User: What chemical problem does this site on a methyltransferase from Oscillospiraceae pose for an antibody Fv?

Model: It mixes exposed hydrocarbon with charges of both signs, spread over helix, strand and loop. A binder has to cover the greasy parts without stranding charged groups away from water. All structures and outcomes here are computed, not measured.

User: Here are the sequences, numbered sequentially along each chain.

Target: MHEESRDKIFVELFFPAGEKIYEARLPLDLRIHEITLLLSKLMEEIVPGSYKARGPAVLCDRKSGSIFSGVKTPRELGWKNGIQLLLL

Starting design, the first baseline: VH: QVQLQESGPGLVKPSETLSLTCAVSGYSIGLFAYLGWIRQPPGKGLEWIGSIMYSGKTNYNPSLKSRVTISVDTSKNQFSLKLSSVTAADTAVYYCAGEDFLIPGLYNWGQGTLVTVSS VL: QSVLTQPPSVSAAPGQKVTISCSGSSSNIGSDEVSWYQQLPGTAPKLLIYDNSKRPSGIPDRFSGSKSGTSATLGITGLQTGDEADYYCGTLDTSNRWVFGGGTKLEIK

Folding the sequences together gives this model.
Amino acid sequence: MHEESRDKIFVELFFPAGEKIYEARLPLDLRIHEITLLLSKLMEEIVPGSYKARGPAVLCDRKSGSIFSGVKTPRELGWKNGIQLLLL
Amino acid sequence: QVQLQESGPGLVKPSETLSLTCAVSGYSIGLFAYLGWIRQPPGKGLEWIGSIMYSGKTNYNPSLKSRVTISVDTSKNQFSLKLSSVTAADTAVYYCAGEDFLIPGLYNWGQGTLVTVSS
Amino acid sequence: QSVLTQPPSVSAAPGQKVTISCSGSSSNIGSDEVSWYQQLPGTAPKLLIYDNSKRPSGIPDRFSGSKSGTSATLGITGLQTGDEADYYCGTLDTSNRWVFGGGTKLEIK
Repeated sequence: MHEESRDKIFVELFFPAGEKIYEARLPLDLRIHEITLLLSKLMEEIVPGSYKARGPAVLCDRKSGSIFSGVKTPRELGWKNGIQLLLL
Repeated sequence: QVQLQESGPGLVKPSETLSLTCAVSGYSIGLFAYLGWIRQPPGKGLEWIGSIMYSGKTNYNPSLKSRVTISVDTSKNQFSLKLSSVTAADTAVYYCAGEDFLIPGLYNWGQGTLVTVSS
Repeated sequence: QSVLTQPPSVSAAPGQKVTISCSGSSSNIGSDEVSWYQQLPGTAPKLLIYDNSKRPSGIPDRFSGSKSGTSATLGITGLQTGDEADYYCGTLDTSNRWVFGGGTKLEIK
């Protein structure tokens, strides 16, 4: 397991067009809507066409399926290292 | 393939401003968590000059901070360094480097460019 | 002086093992992940280890890293002449400033 950083969190990222799990270090104090946009742009670089033709991307807890509130931060939501995210 | 490339004058006169540009190709500059400038005097170690975060916040080496400006031009996919009032002590190889959100640490480095400060 | 302390040099024969230490403080290594960089003569630094112990694609498993408290260690086994280089540790401090070790020259004798 990764050691917890004061300003960053390790996450595992799943997205439907992807063939593998991606690991990322995300800022704990960036709001979810900002993270979601960043991740959708990042995945578009990896798999062109994955997010361009759709409406806004949605970030979910992969285990529960719950959608994260866009106005909250990972710190406010209590994310822990290794959280599994699903980017729709 | 992601590439970073430094450009700028290789010779700068004392008291003038050193100005370098780092061009990023194969990757959007907005996807870097940190973009930084690092220098290495001949025969010596790495010295971090400063960085600009994805949020636009800058951090500078305290020993240089009054002389350093780092900025980003997203429309050109470039970022830059200005170091004012240079002396011979600023002669070094200058590198640009970046940390993205997928691979922490400075994974992407330019080739480096030597800047000599001489009259 | 560099913020992070490394030995100035280490040496070993081909096929042997070395470790390179990196000593910091609670405000840097104690609070963030360590990365290691290899700089071959005349080239830019190259990321060798990130997140204390992970290898980027293309880095062989004979390179390893670890962190304990305020110190980090780079391990290299099966030494080859091509490993002769300068090695730097680096991390972010609590003010989001990059800090580097002074570098360790590895000589293969």

Does VL D51T, in CDR-L2, bring stronger predicted binding?

Model: No, it roughly matches the baseline, which stays. The aspartate forms a salt bridge with target R25 and hydrogen-bonds to target H2. Threonine keeps no lasting contact and the pose shifts, so those interactions seem dispensable.

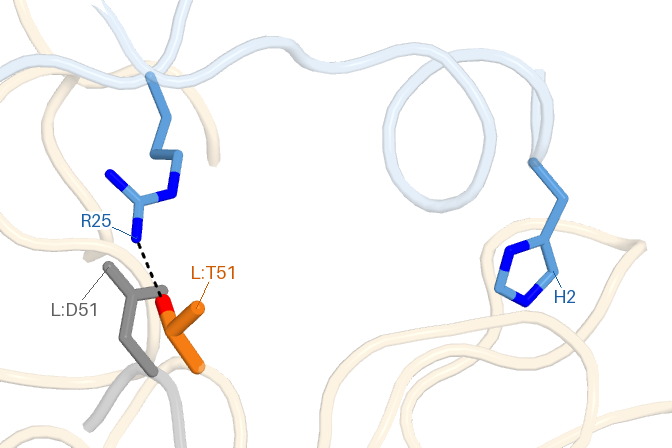
VL D51T beside target H2 and R25, with the old side chain gray, the new one orange and target residues blue. Only one of the repeated predictions is pictured each time, with dashes for its possible hydrogen bonds; the text follows the consensus of the predictions, so the two can differ.

User: In the model, does VH F101G, in CDR-H3, tighten or loosen the complex?

Model: It loosens it. F101 rests against target P27 and L38 and hydrogen-bonds, backbone to backbone, with target R25. Glycine yields no reliable pose, probably because it removes the ring and lets that backbone flex.

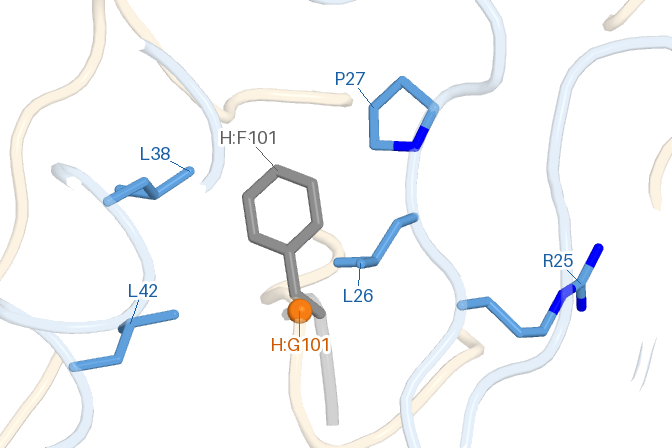
VH F101G near target R25, P27 and L38.

User: Weaker or stronger: the binder with VH L31Q, Y54F and F101Y together?

Model: Weaker, by prediction. In the baseline, CDR-H1's L31 lies against target K41, L42 and E45, while CDR-H2's Y54 covers target P27 and L30. These swaps make the first polar, strip the second's hydroxyl and add one to F101. The pose becomes uncertain, and no single swap can be blamed.

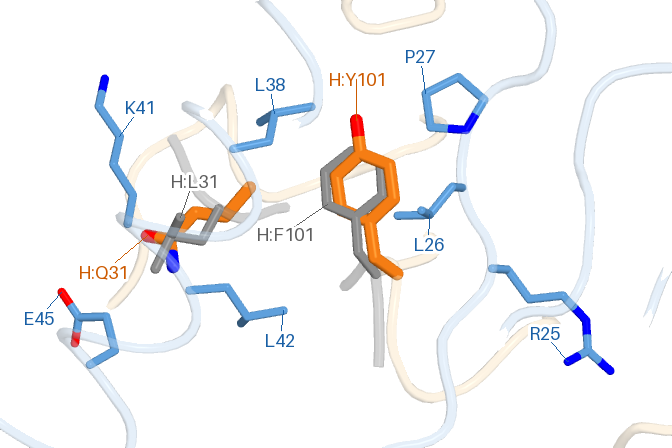
VH F101Y and L31Q near target R25, P27, K41, L42 and E45.

User: Does VH L31D improve predicted binding?

Model: No, binding weakens, with no dependable pose. Leucine suits target L42 and the hydrocarbon stems of K41 and E45. Aspartate likely loses that packing and may repel E45.

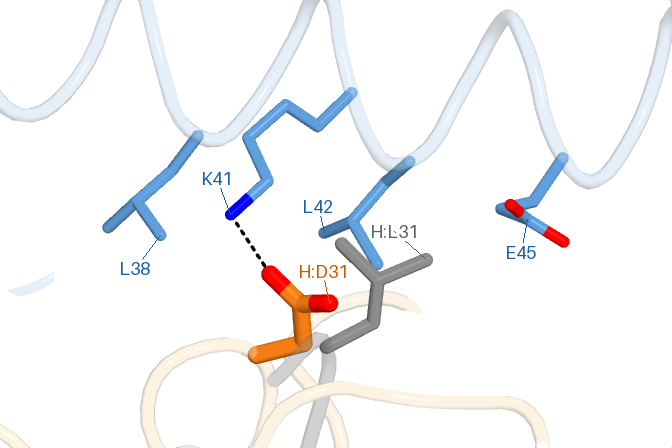
VH L31D near target K41, L42 and E45.

User: Does VL D51N tighten or loosen the modelled complex?

Model: It loosens it, leaving the pose unresolved. Asparagine cannot form the salt bridge to target R25, but neither can the tolerated threonine, so the contacts don't explain this.

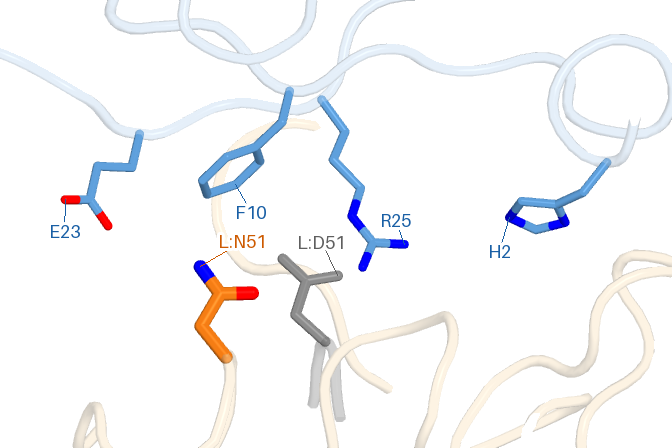
VL D51N near target H2, F10, E23 and R25.

User: Weaker or stronger with VL D51V?

Model: Neither; the prediction is about level, and the baseline stays. Valine only grazes target R25, again suggesting that the charge is optional. Both tolerated replacements branch close to the backbone, so shape may matter.

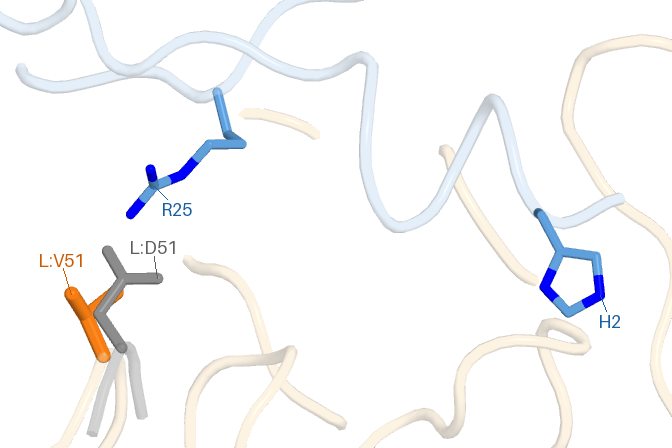
VL D51V near target H2 and R25.

User: Is VH L31Y predicted to bind more strongly than the baseline?

Model: No, more weakly, and its placement is uncertain. Tyrosine may be too bulky for leucine's seat against target K41, L42 and E45. Together with the aspartate result, this suggests a preference for a compact, nonpolar side chain.

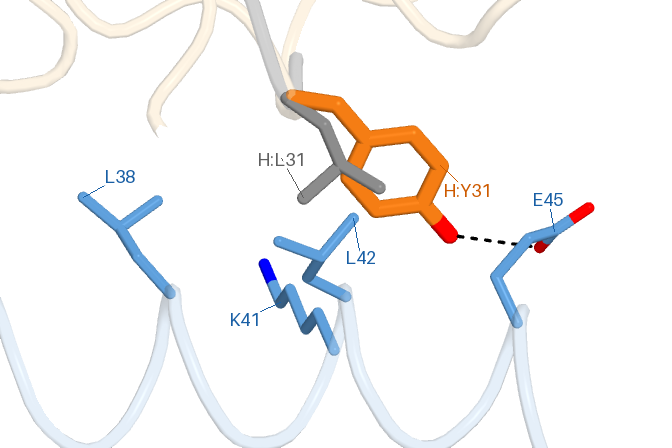
VH L31Y near target L38, K41, L42 and E45.

User: Do VH L102R, VH P104R and VL D32T together tighten or loosen the computed complex?

Model: They loosen it, and no convincing pose emerges. In the baseline's CDR-H3, L102 meets target L42 and P104 meets target R25, while CDR-L1's D32 pairs with target K8. Adding positive charge and removing an acid near basic target residues plausibly hurts, though the swaps' effects can't be separated.

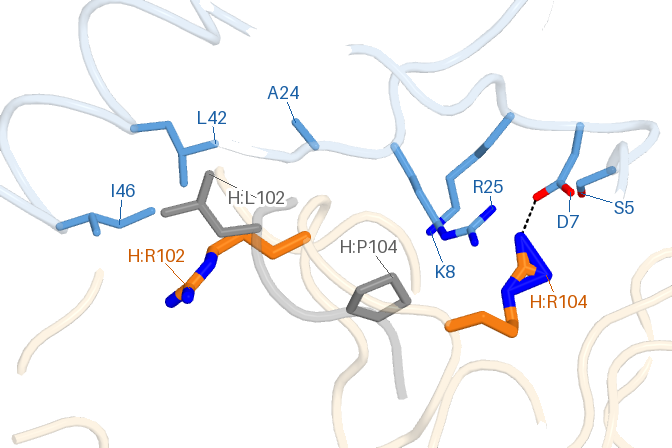
VH L102R and P104R near target K8, R25 and L42.

User: Weaker or stronger with VH A33F, in CDR-H1?

Model: Much stronger in the prediction, so it becomes the baseline. Alanine makes no sustained target contact, whereas phenylalanine reaches target K8 and P27. The ring probably fills vacant space, burying the lysine's stem and the proline's ring.

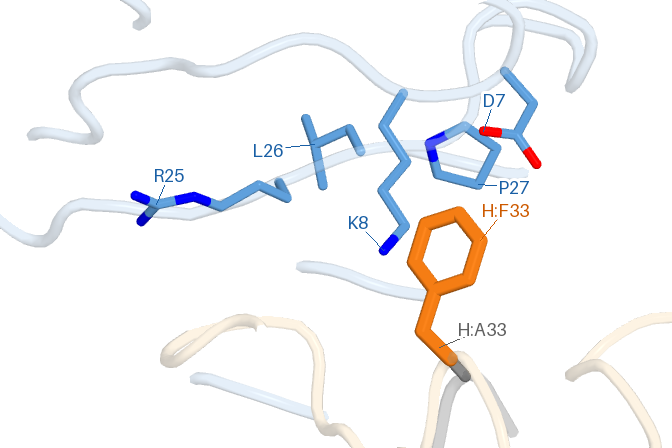
VH A33F near target D7, K8, R25 and P27.

User: Does VH L102P strengthen predicted binding over this new baseline?

Model: No, binding weakens sharply, without a trustworthy pose. Proline lacks the reach that lets leucine cover target L42, and it may distort the neighbouring backbone that bonds to target R25.

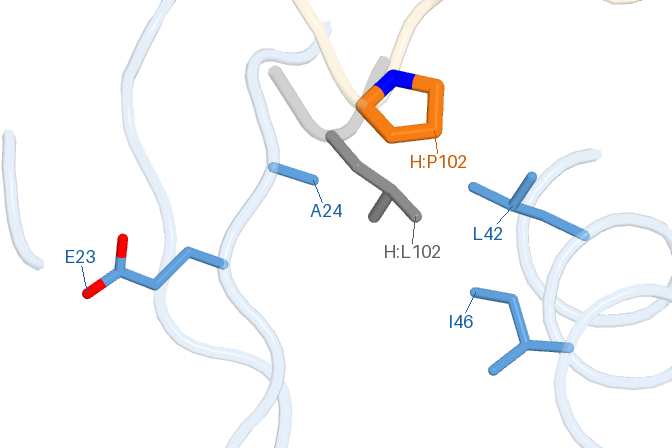
VH L102P near target A24, L42 and I46.

User: In the model, do VH S28G, F33R and Y54F tighten or loosen the complex?

Model: They loosen it greatly, and the pose is in doubt. In the baseline, CDR-H1's S28 only brushes target E45, and Y54 sits by target L30. Replacing the F33 ring with a positive charge beside target K8 is a likely culprit, but this variant doesn't isolate it.

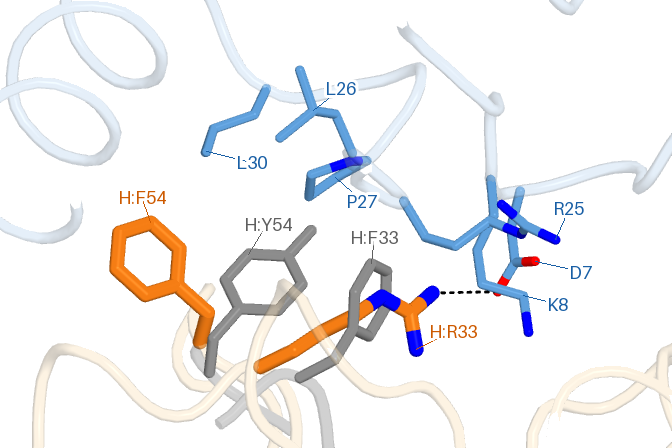
VH F33R and Y54F near target K8, R25, P27 and L30.

User: Weaker or stronger with VH G30D, in CDR-H1?

Model: Stronger, as modelled, and the swap is carried forward. Glycine skims target L38; aspartate lightly touches target K41, whose opposite charge may attract it. Backbone hydrogen bonds also appear from VH S28 to target E45 and from VL D93 to target R6, so the gain may be partly indirect.

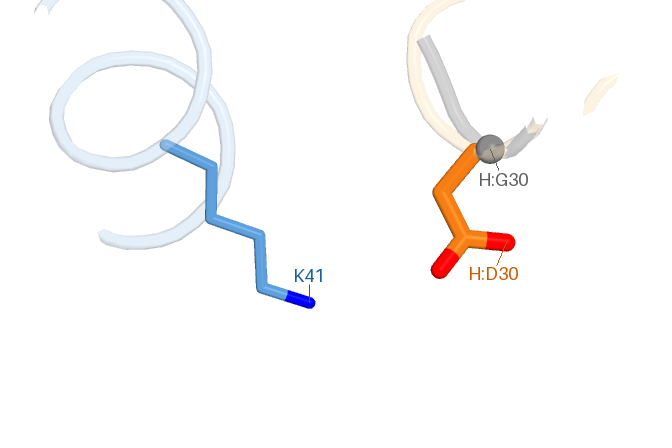
VH G30D near target K41.

User: Does VH M53F, in CDR-H2, bring stronger predicted binding?

Model: No, far weaker. Neither side chain steadily touches the target. VH L102 gains contact with target A24 and VL D93 loses its bond to target R6, which hardly explains so large a drop. The rigid ring may crowd neighbouring loops.

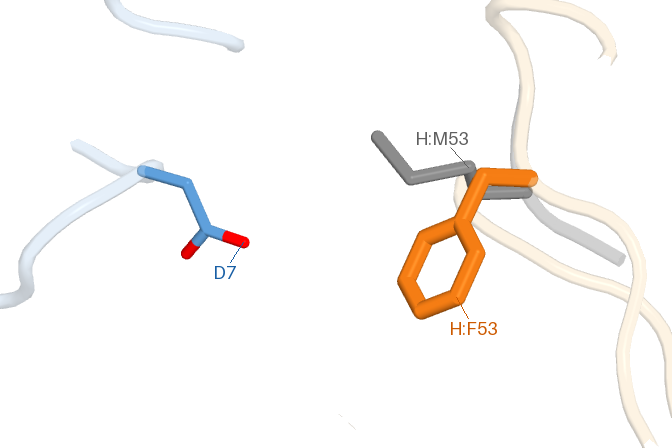
VH M53F near target D7.

User: Does VH Y34D, in CDR-H1, tighten or loosen the modelled complex?

Model: It loosens it. Tyrosine hydrogen-bonds to target D7, while the shorter aspartate loses contact and may be repelled by that acid. VL D93 and N96 also lose their hydrogen bonds to target R6, suggesting that Y34 helps secure this target loop.

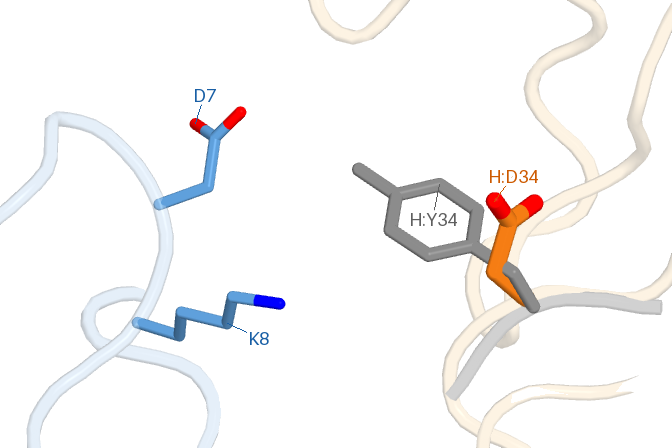
VH Y34D near target D7 and K8.

User: Weaker or stronger with VH S55F, F101Y and L106I together?

Model: Stronger by prediction, making this the baseline. In CDR-H2, F55 covers target P27 and L30, where serine had no steady contact. Y101 keeps the backbone bond to target R25 and the packing on P27, but loses L38. CDR-H3's position 106 makes no lasting contact either way.

VH F33 gains packing against target D7 and R25, and VH Y34 against D7. Meanwhile VH Y54 leaves target P27, and the backbone bonds of VH S28 and VL D93 disappear. The added ring at 55 could explain the gain, but no swap earns individual credit.

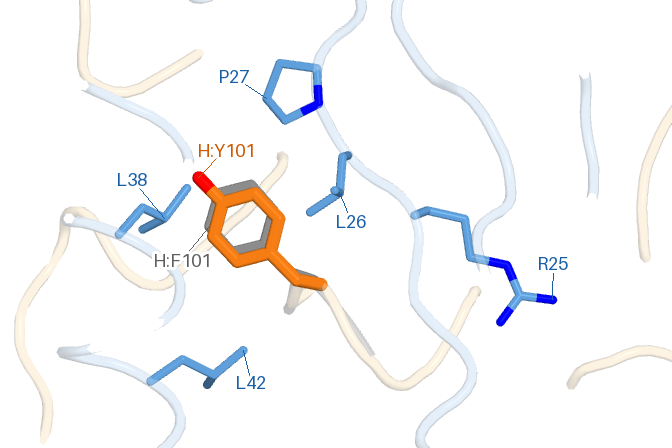
VH F101Y near target R25, P27 and L38.

User: Which design is best overall?

Model: That one, carrying VH G30D, A33F, S55F, F101Y and L106I. It is predicted to bind far better than the start, with a confidently modelled interface.

Final design: VH: QVQLQESGPGLVKPSETLSLTCAVSGYSIDLFFYLGWIRQPPGKGLEWIGSIMYFGKTNYNPSLKSRVTISVDTSKNQFSLKLSSVTAADTAVYYCAGEDYLIPGIYNWGQGTLVTVSS VL: QSVLTQPPSVSAAPGQKVTISCSGSSSNIGSDEVSWYQQLPGTAPKLLIYDNSKRPSGIPDRFSGSKSGTSATLGITGLQTGDEADYYCGTLDTSNRWVFGGGTKLEIK

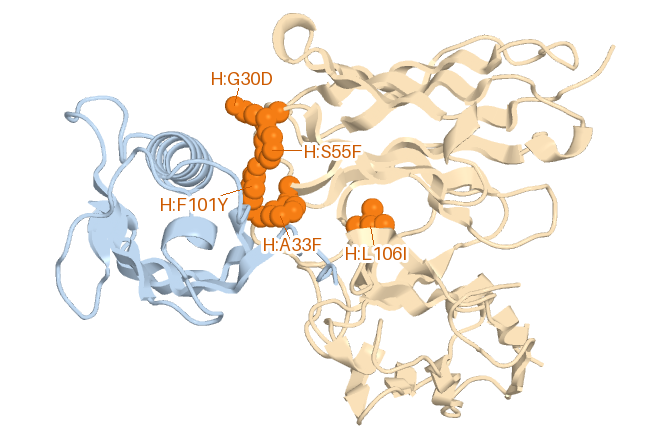
The whole final complex, target pale blue and binder pale orange, with side chains that differ from the start as orange spheres.

User: What does this target want from a binder?

Model: The predictions favor aromatic rings around target P27: phenylalanine at VH 33 most clearly, a ring at VH 101 with its backbone bonded to target R25, and possibly another at VH 55. They favor leucines at VH 31 and 102 against target L42, tyrosine at VH 34 for target D7, and methionine retained at VH 53.

Aspartate at VH 30 suits target K41, forming a salt bridge in the final model. VL D32 and E33 pair with target K8 and R25, though neither is tested alone, while VL 51 tolerates threonine or valine.

The predictions disfavor aspartate or tyrosine at VH 31, aspartate at VH 34, phenylalanine at VH 53, glycine at VH 101, proline at VH 102 and asparagine at VL 51. Arginines near target K8 and R25 also look unpromising, although that evidence comes only from combined swaps.